User: The target is a DUF4325 domain-containing protein from Pseudomonadota.

Target sequence: MKSLIEINISKQFSREPAGRFPTDGPFCGEIFRKEFLIPALAQGERVVVILDGTEGYGSSFLDESFGGLVRNEGFNSEELHRRITIVSQEDESLSEEVWDYVDTAKPRAK

Starting nanobody, numbered sequentially: QVQLQESGGGLVQPGGSLRLSCAASGTTLPLFNMGWYRQAPGKERELVASIIASWITNYAESVEGRFTISRDNVKNTLYLQMNSLKPEDTAMYYCRDEPTDSWGQGTQVTVSS

Structure prediction before any mutation:
Amino acid sequence: MKSLIEINISKQFSREPAGRFPTDGPFCGEIFRKEFLIPALAQGERVVVILDGTEGYGSSFLDESFGGLVRNEGFNSEELHRRITIVSQEDESLSEEVWDYVDTAKPRAK
Amino acid sequence: QVQLQESGGGLVQPGGSLRLSCAASGTTLPLFNMGWYRQAPGKERELVASIIASWITNYAESVEGRFTISRDNVKNTLYLQMNSLKPEDTAMYYCRDEPTDSWGQGTQVTVSS
Repeated sequence: MKSLIEINISKQFSREPAGRFPTDGPFCGEIFRKEFLIPALAQGERVVVILDGTEGYGSSFLDESFGGLVRNEGFNSEELHRRITIVSQEDESLSEEVWDYVDTAKPRAK
Repeated sequence: QVQLQESGGGLVQPGGSLRLSCAASGTTLPLFNMGWYRQAPGKERELVASIIASWITNYAESVEGRFTISRDNVKNTLYLQMNSLKPEDTAMYYCRDEPTDSWGQGTQVTVSS
């Protein structure tokens, strides 16, 4: 297991992430969560996610990406705060928004 | 920082098959948005096939139904299965990591009788 894994959304995923589910398009929150966040959390002790460099973020994308970790993937908010760092220098409010989705999300029955 | 290396090219008769591989290094994450491109002598490089995630695929009209792009997340490897090859498919084939605009060095495919 690596000590740190870095994800750069604009350079590795999309400059125009949008939407919640694959029916909204390929650069949606569900795909980002499953293809990037889950593998990174499985392989690294800490994960840095860089939000800078995109054309912006919608609430659906951020909520499905990060809130979905709690709702659908079995993580809890305390663990995610320890393991994920959000870097958003262009818009510092995005980090706050991400953590609000994580902190208010509730696990879904499986 | 992604390093890409193609392999699997060669000489094949018309109607034959080849499977190209693109191995990635310098990354710890799965290949997400990838493409296969080709360039014949005297022509521009053209997109042949693309894949997003494991299942969102697109193909150039000239190869649809004959070529299949796929990805192995465990091996971090991109594939292009090429069936029913034609002389017109003769080209240098490249894989590309779309978000980083990173290219491999290419593998030659030659289809001739």

Every structure and binding effect here is a computational prediction, not a measurement.

Does P30→M damage the binder's interface with the target?

Reply: Yes, binding likely suffers. The binder's P30, in CDR1, rests against the target's P39, and with methionine there is no reliable model of the complex. Proline restricts the backbone, so it may help hold this loop in shape.

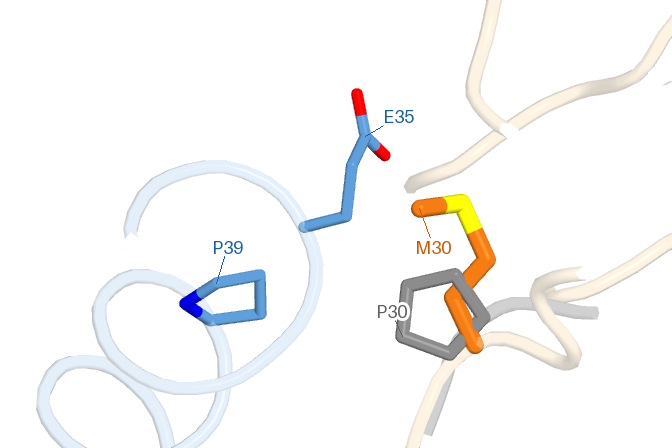
P30→M near the target's E35 and P39, with the old side chain gray, the new one orange and target residues blue. Dashes in these pictures mark polar contacts in a single prediction; only those that persist from model to model count as bonds in the text.

User: Imagine a binder that differs from the template, the best design so far, only by T28→V. How does its affinity compare?

Reply: Predicted affinity is roughly unchanged. In CDR1, T28 touches the target's K2. Valine keeps that contact, reaches I5 and forms a backbone hydrogen bond to Q43. However, the binder's L29, P30 and A53 lose touch with the target's A40, P39 and E35, respectively, so gains and losses may cancel. The template stays as it is.

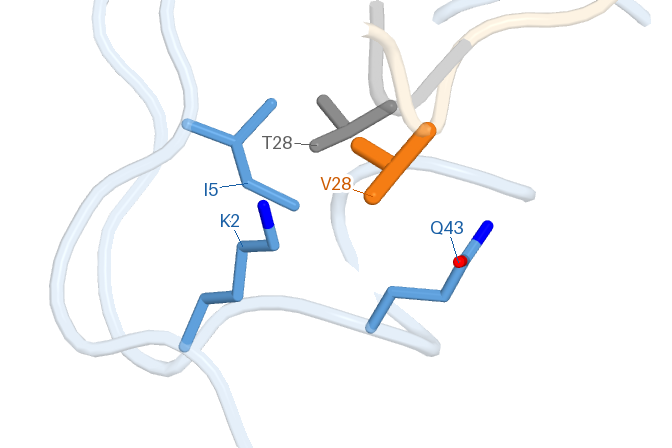
T28→V with the target's K2, I5 and Q43.

User: What does I52→D do to recognition of the target?

Reply: Recognition is predicted to suffer. I52, in CDR2, lies against P26 and F27 in a target loop, and the aspartate variant has no dependable placement. A short, charged side chain is probably a poor partner for those nonpolar rings.

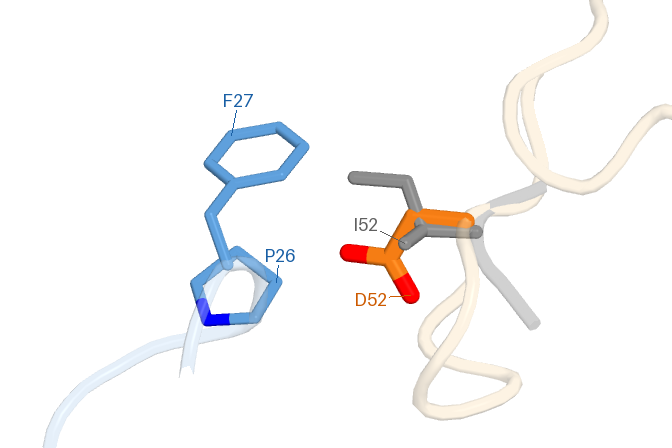
I52→D overlaid on the template's pose, beside the target's P26 and F27.

User: Is the P99→K variant worse at binding than the template?

Reply: Yes, it is predicted to be worse. P99, in CDR3, meets the target's Q12, while lysine leaves the binding position uncertain. One possible reason is that it brings a positive charge close to the target's K11.

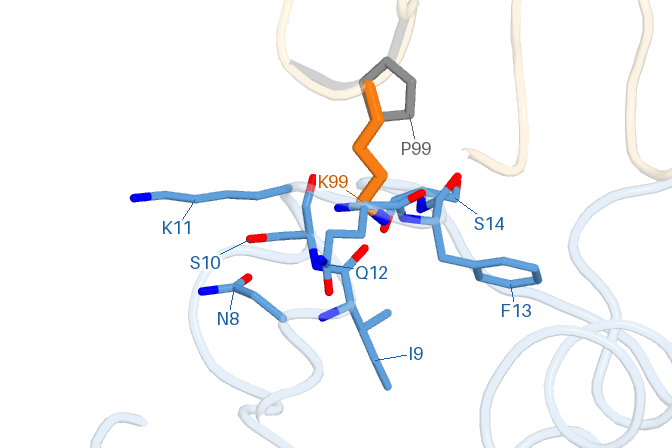
P99→K overlaid on the template's pose, near the target's K11, Q12 and F13.

User: Does L29→Y sacrifice binding strength?

Reply: Yes, predicted strength drops. L29, in CDR1, nestles against F36 and A40 on a target helix. With tyrosine, no convincing complex emerges, which suggests that this hydrophobic spot suits leucine better than a larger ring with a polar tip.

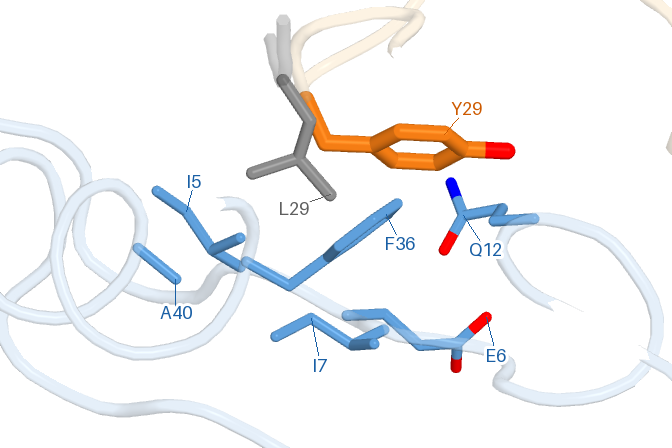
L29→Y overlaid on the template's pose, near the target's I5, I7, F36 and A40.

User: If the binder carries P99→L, does binding get stronger?

Reply: No, it is expected to stay about the same. Where proline meets only the target's Q12, leucine also reaches K11, F13 and S14, and forms a backbone hydrogen bond to R15. The binder's P30 loses its contact with the target's P39. The broader CDR3 contact brings no net gain, so the template keeps proline.

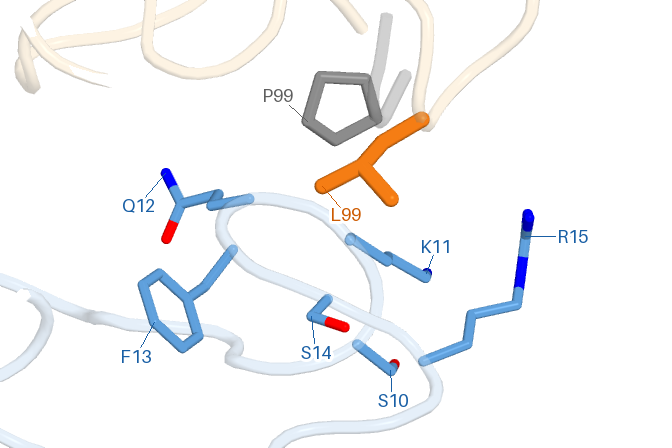
P99→L along the target's S10 to R15.

User: Can you tell me whether A53→Y harms the interface?

Reply: Yes, binding is likely impaired. A53, in CDR2, sits against the target's E35, which also forms a salt bridge with the binder's framework residue R71. The tyrosine variant cannot be placed with confidence, perhaps because there is little room beyond alanine's methyl group.

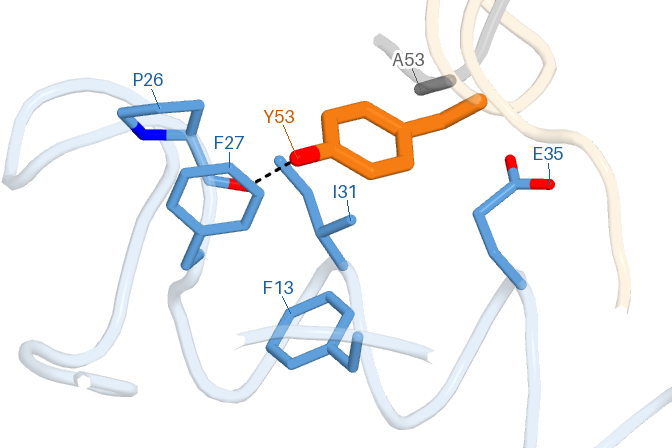
A53→Y near the target's F27, I31 and E35.

User: How does affinity compare if the only difference is A53→T?

Reply: Predicted affinity is lower than the template's. Alanine's contact with the target's E35 again gives way to an uncertain complex. Threonine is much smaller than tyrosine, so even modest added bulk seems unwelcome here.

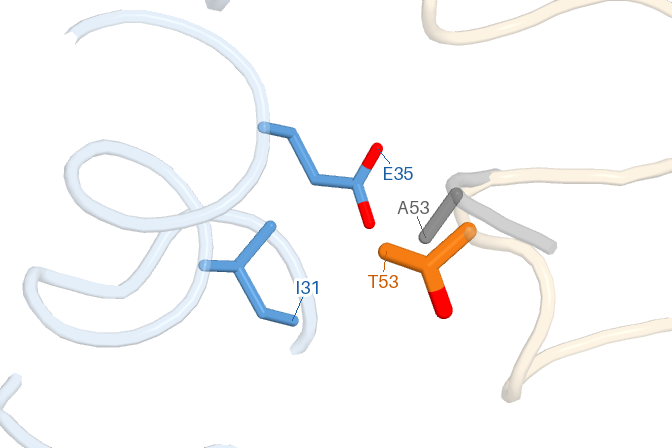
A53→T beside the target's I31 and E35.

User: Can you help me understand how N33→G affects recognition?

Reply: Modelled recognition suffers. N33, in CDR1, only grazes the target's F27, yet the glycine variant has no well-defined bound position. So light a contact hardly explains the result. Removing the side chain may loosen the backbone or leave a gap next to F27.

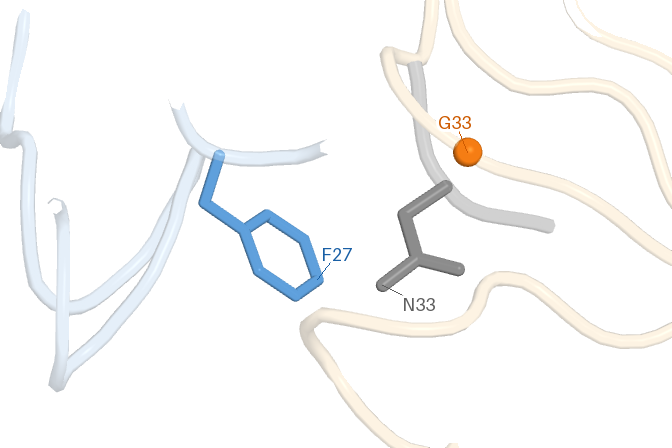
N33→G beside the target's F27.

User: Does the P99→M variant bind worse than the template?

Reply: No, the two are predicted to be equivalent. Methionine extends proline's contact with the target's Q12 to K11 and F13, while the binder's P30 again parts from the target's P39. This position appears to tolerate longer nonpolar side chains without benefiting from them, and the swap is not kept.

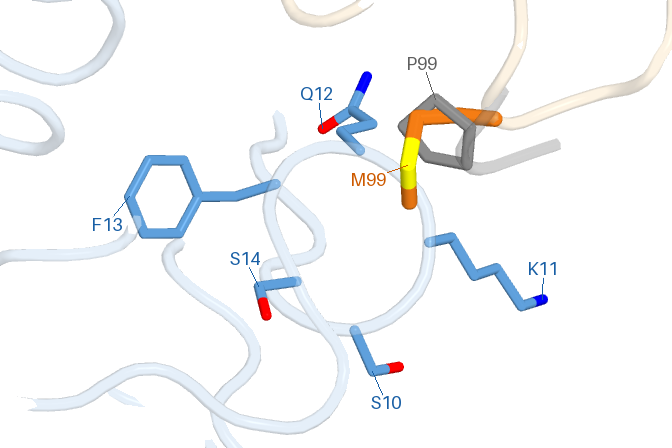
P99→M along the target's S10 to S14.

User: Does T100→S cost any binding strength?

Reply: No, predicted strength improves greatly. T100, in CDR3, just brushes the target's K11, whereas serine forms a backbone-to-backbone hydrogen bond with it. The binder's P99 gains contacts with the target's K11 and F13, and its L29 reaches the target's I5. In exchange, the binder's P30 leaves the target's P39, and its W55 leaves P22 and I31.

Because the new bond joins main chains, the benefit is probably indirect: dropping threonine's methyl group may let CDR3 settle closer. This variant becomes the template.

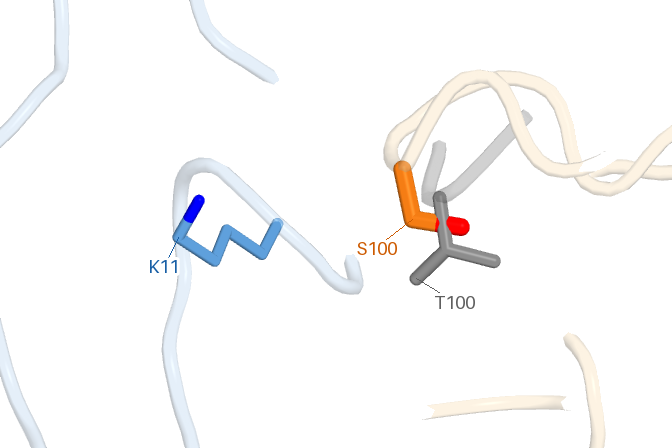
T100→S beside the target's K11.

User: Would F32→W make binding stronger?

Reply: No, it is predicted to weaken sharply. F32, in CDR1, sits among the target's F13, F27, I31, E35 and F36, a largely hydrophobic pocket rich in aromatic rings. Tryptophan yields no trustworthy complex, plausibly because its double ring is too large for that space.

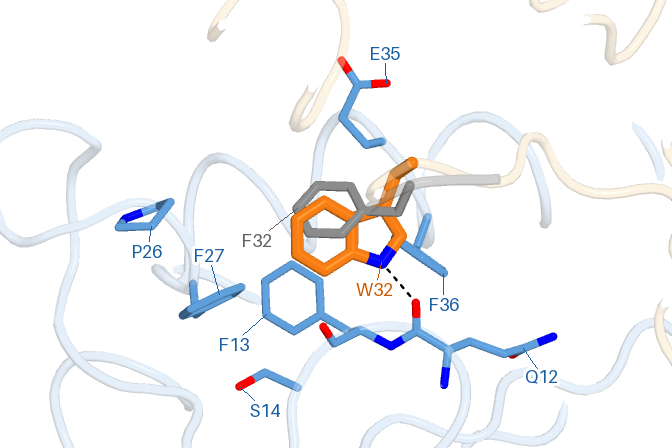
F32→W among the target's F13, F27, E35 and F36.

User: Does F32→I damage the interface?

Reply: Yes, binding likely suffers badly. Phenylalanine's contacts in the target pocket give way to an unresolved binding position. Isoleucine is hydrophobic but shorter and branched, so it probably cannot meet the target's F13, F27 and F36 as a flat ring does.

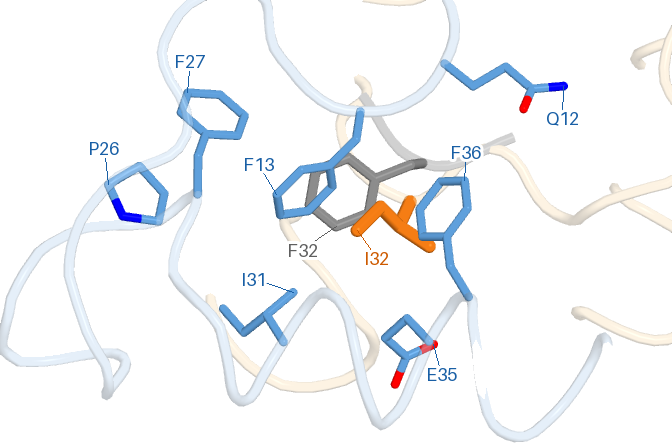
F32→I among the target's F13, F27, I31 and F36.

User: Suppose the template changes only by D97→Y. How does affinity compare?

Reply: Predicted affinity is far lower. D97, in CDR3, makes only glancing contact with the target's K11, and the tyrosine variant has no credible placement. That contact alone does not account for the drop. Aspartate may offer a helpful negative charge near the lysine, or a bulky ring may distort CDR3.

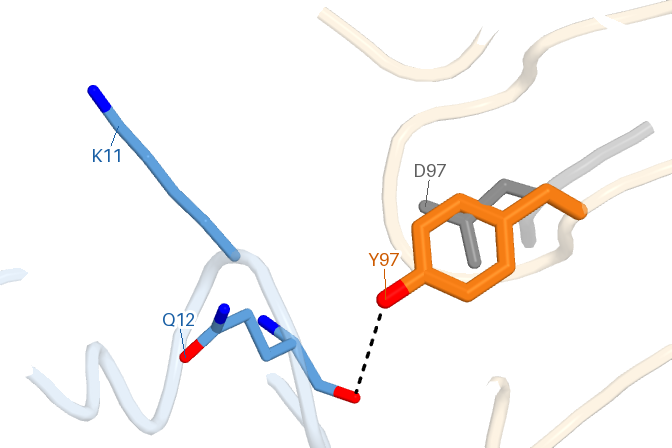
D97→Y near the target's K11 and Q12.

User: What is the effect of F32→M on recognition?

Reply: Recognition is expected to suffer severely. Methionine is nonpolar and flexible, yet no reliable complex forms to replace phenylalanine's fit among the target's aromatic residues. The pocket seems to select for shape as well as hydrophobicity.

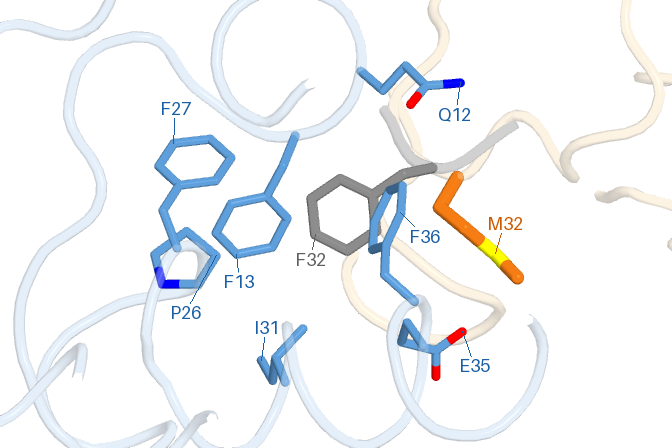
F32→M overlaid on the template's pose, among the target's F13, F27, I31 and F36.

User: With S100 in the template, is P99→K worse at binding?

Reply: Yes, it is predicted to be far worse. P99 now lies against the target's K11, Q12 and F13, and lysine once more leaves the complex uncertain. Since leucine and methionine are tolerated in the starting design, charge is a likelier cause than length.

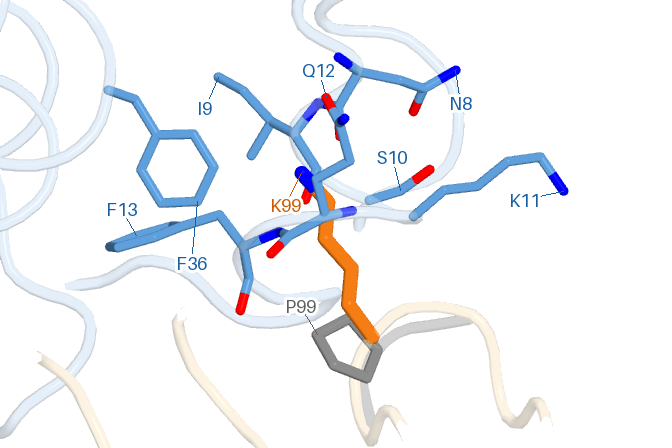
P99→K overlaid on the template's pose, near the target's K11, Q12 and F13.

User: Does T28→V sacrifice strength in this template?

Reply: No, predicted strength improves. Valine touches the target's K2 just as threonine does, while the binder's neighbouring L29 gains a contact with the target's P39. Replacing a hydroxyl with a methyl may help CDR1 settle against this nonpolar patch. The same swap is neutral in the starting design, so its value appears to depend on S100. The template now carries T28→V + T100→S.

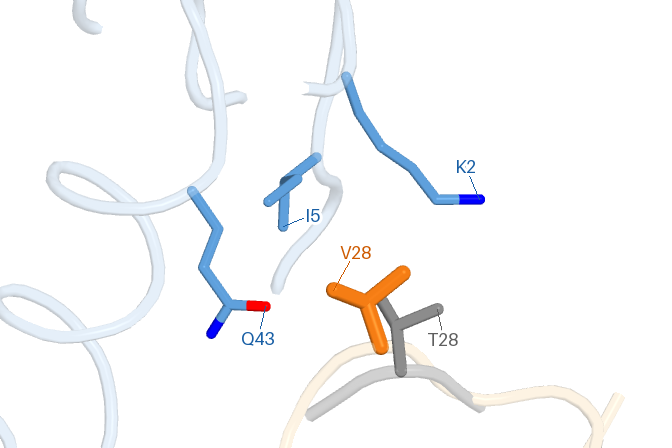
T28→V with the target's K2, I5 and Q43.

User: If the binder carries F32→Y, does it bind more strongly?

Reply: No, modelled binding is much weaker. Tyrosine keeps the contacts with the target's F13, F27, I31 and F36 and adds a hydrogen bond to the backbone of P26. It loses the target's E35, however, and the binder's L29 loses the target's P39. Accommodating the hydroxyl may shift the ring and its loop, at a cost the new bond does not repay.

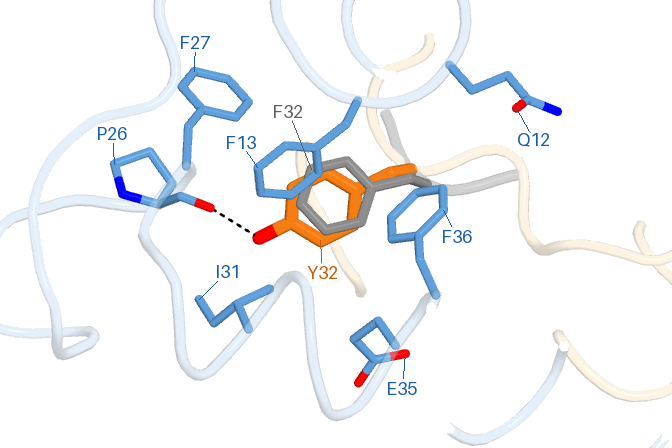
F32→Y among the target's P26, F27, E35 and F36.

User: Would N33→Y damage the interface?

Reply: No, it likely benefits binding. Asparagine scarcely reaches the target's F27, whereas tyrosine sits firmly against it. A broad aromatic ring probably covers that phenylalanine better than a small polar amide, which also fits the loss seen with glycine. The swap joins the template.

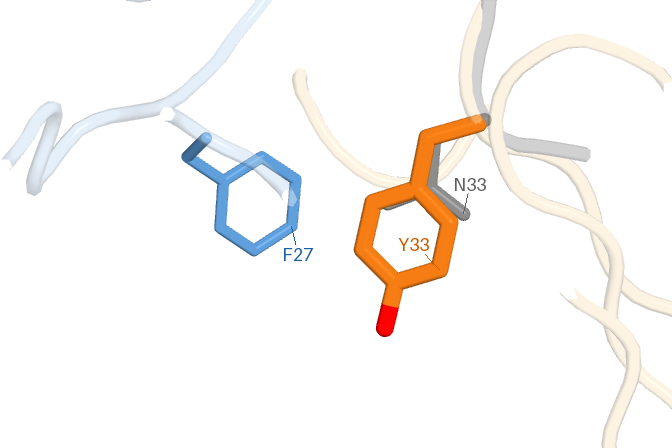
N33→Y beside the target's F27.

User: Which design comes out best overall?

Reply: The one carrying T28→V + N33→Y + T100→S. It is predicted to bind far better than the starting nanobody, with a confidently modelled interface.

Final sequence: QVQLQESGGGLVQPGGSLRLSCAASGTVLPLFYMGWYRQAPGKERELVASIIASWITNYAESVEGRFTISRDNVKNTLYLQMNSLKPEDTAMYYCRDEPSDSWGQGTQVTVSS

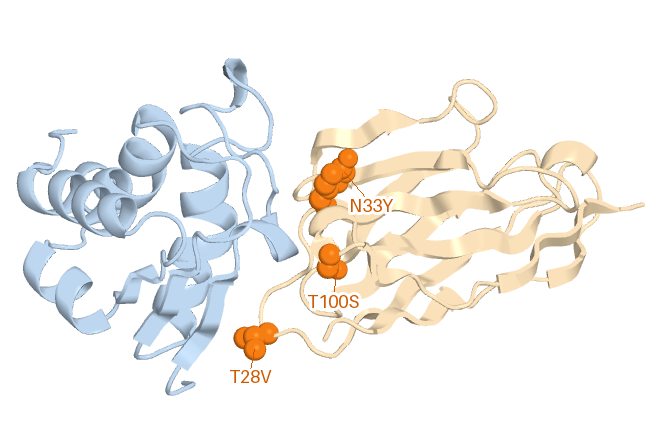
The final complex, with the target pale blue, the binder pale orange and the side chains that differ from the start as orange spheres.

User: What does this target want from a binder?

Reply: The predictions favor a mostly hydrophobic interface centred on CDR1. Binder position 32 needs phenylalanine in the pocket formed by the target's F13, F27, I31, E35 and F36, as no larger, aliphatic or hydroxyl-bearing replacement tried comes close. Leucine at binder position 29 covers the target's I7, F36, P39 and A40, and valine at 28 meets K2 and I5.

Around the target's P26 and F27, the predictions favor aromatic and nonpolar partners. The binder's Y33 and I52 lie against F27, and its I52 and I56 against P26, while its W55 meets the nearby I31. In CDR3, they favor a nonpolar residue at 99 along the target's K11 to F13, and serine at 100, which appears to let the backbone pair with K11.

The changes to avoid in the binder are a negative charge at 52, a positive charge at 99, added bulk at 53, tyrosine at 29 or 97, methionine at 30 and glycine at 33. Extra contacts alone do not ensure better predicted binding, and the largest gain comes from removing a single methyl group.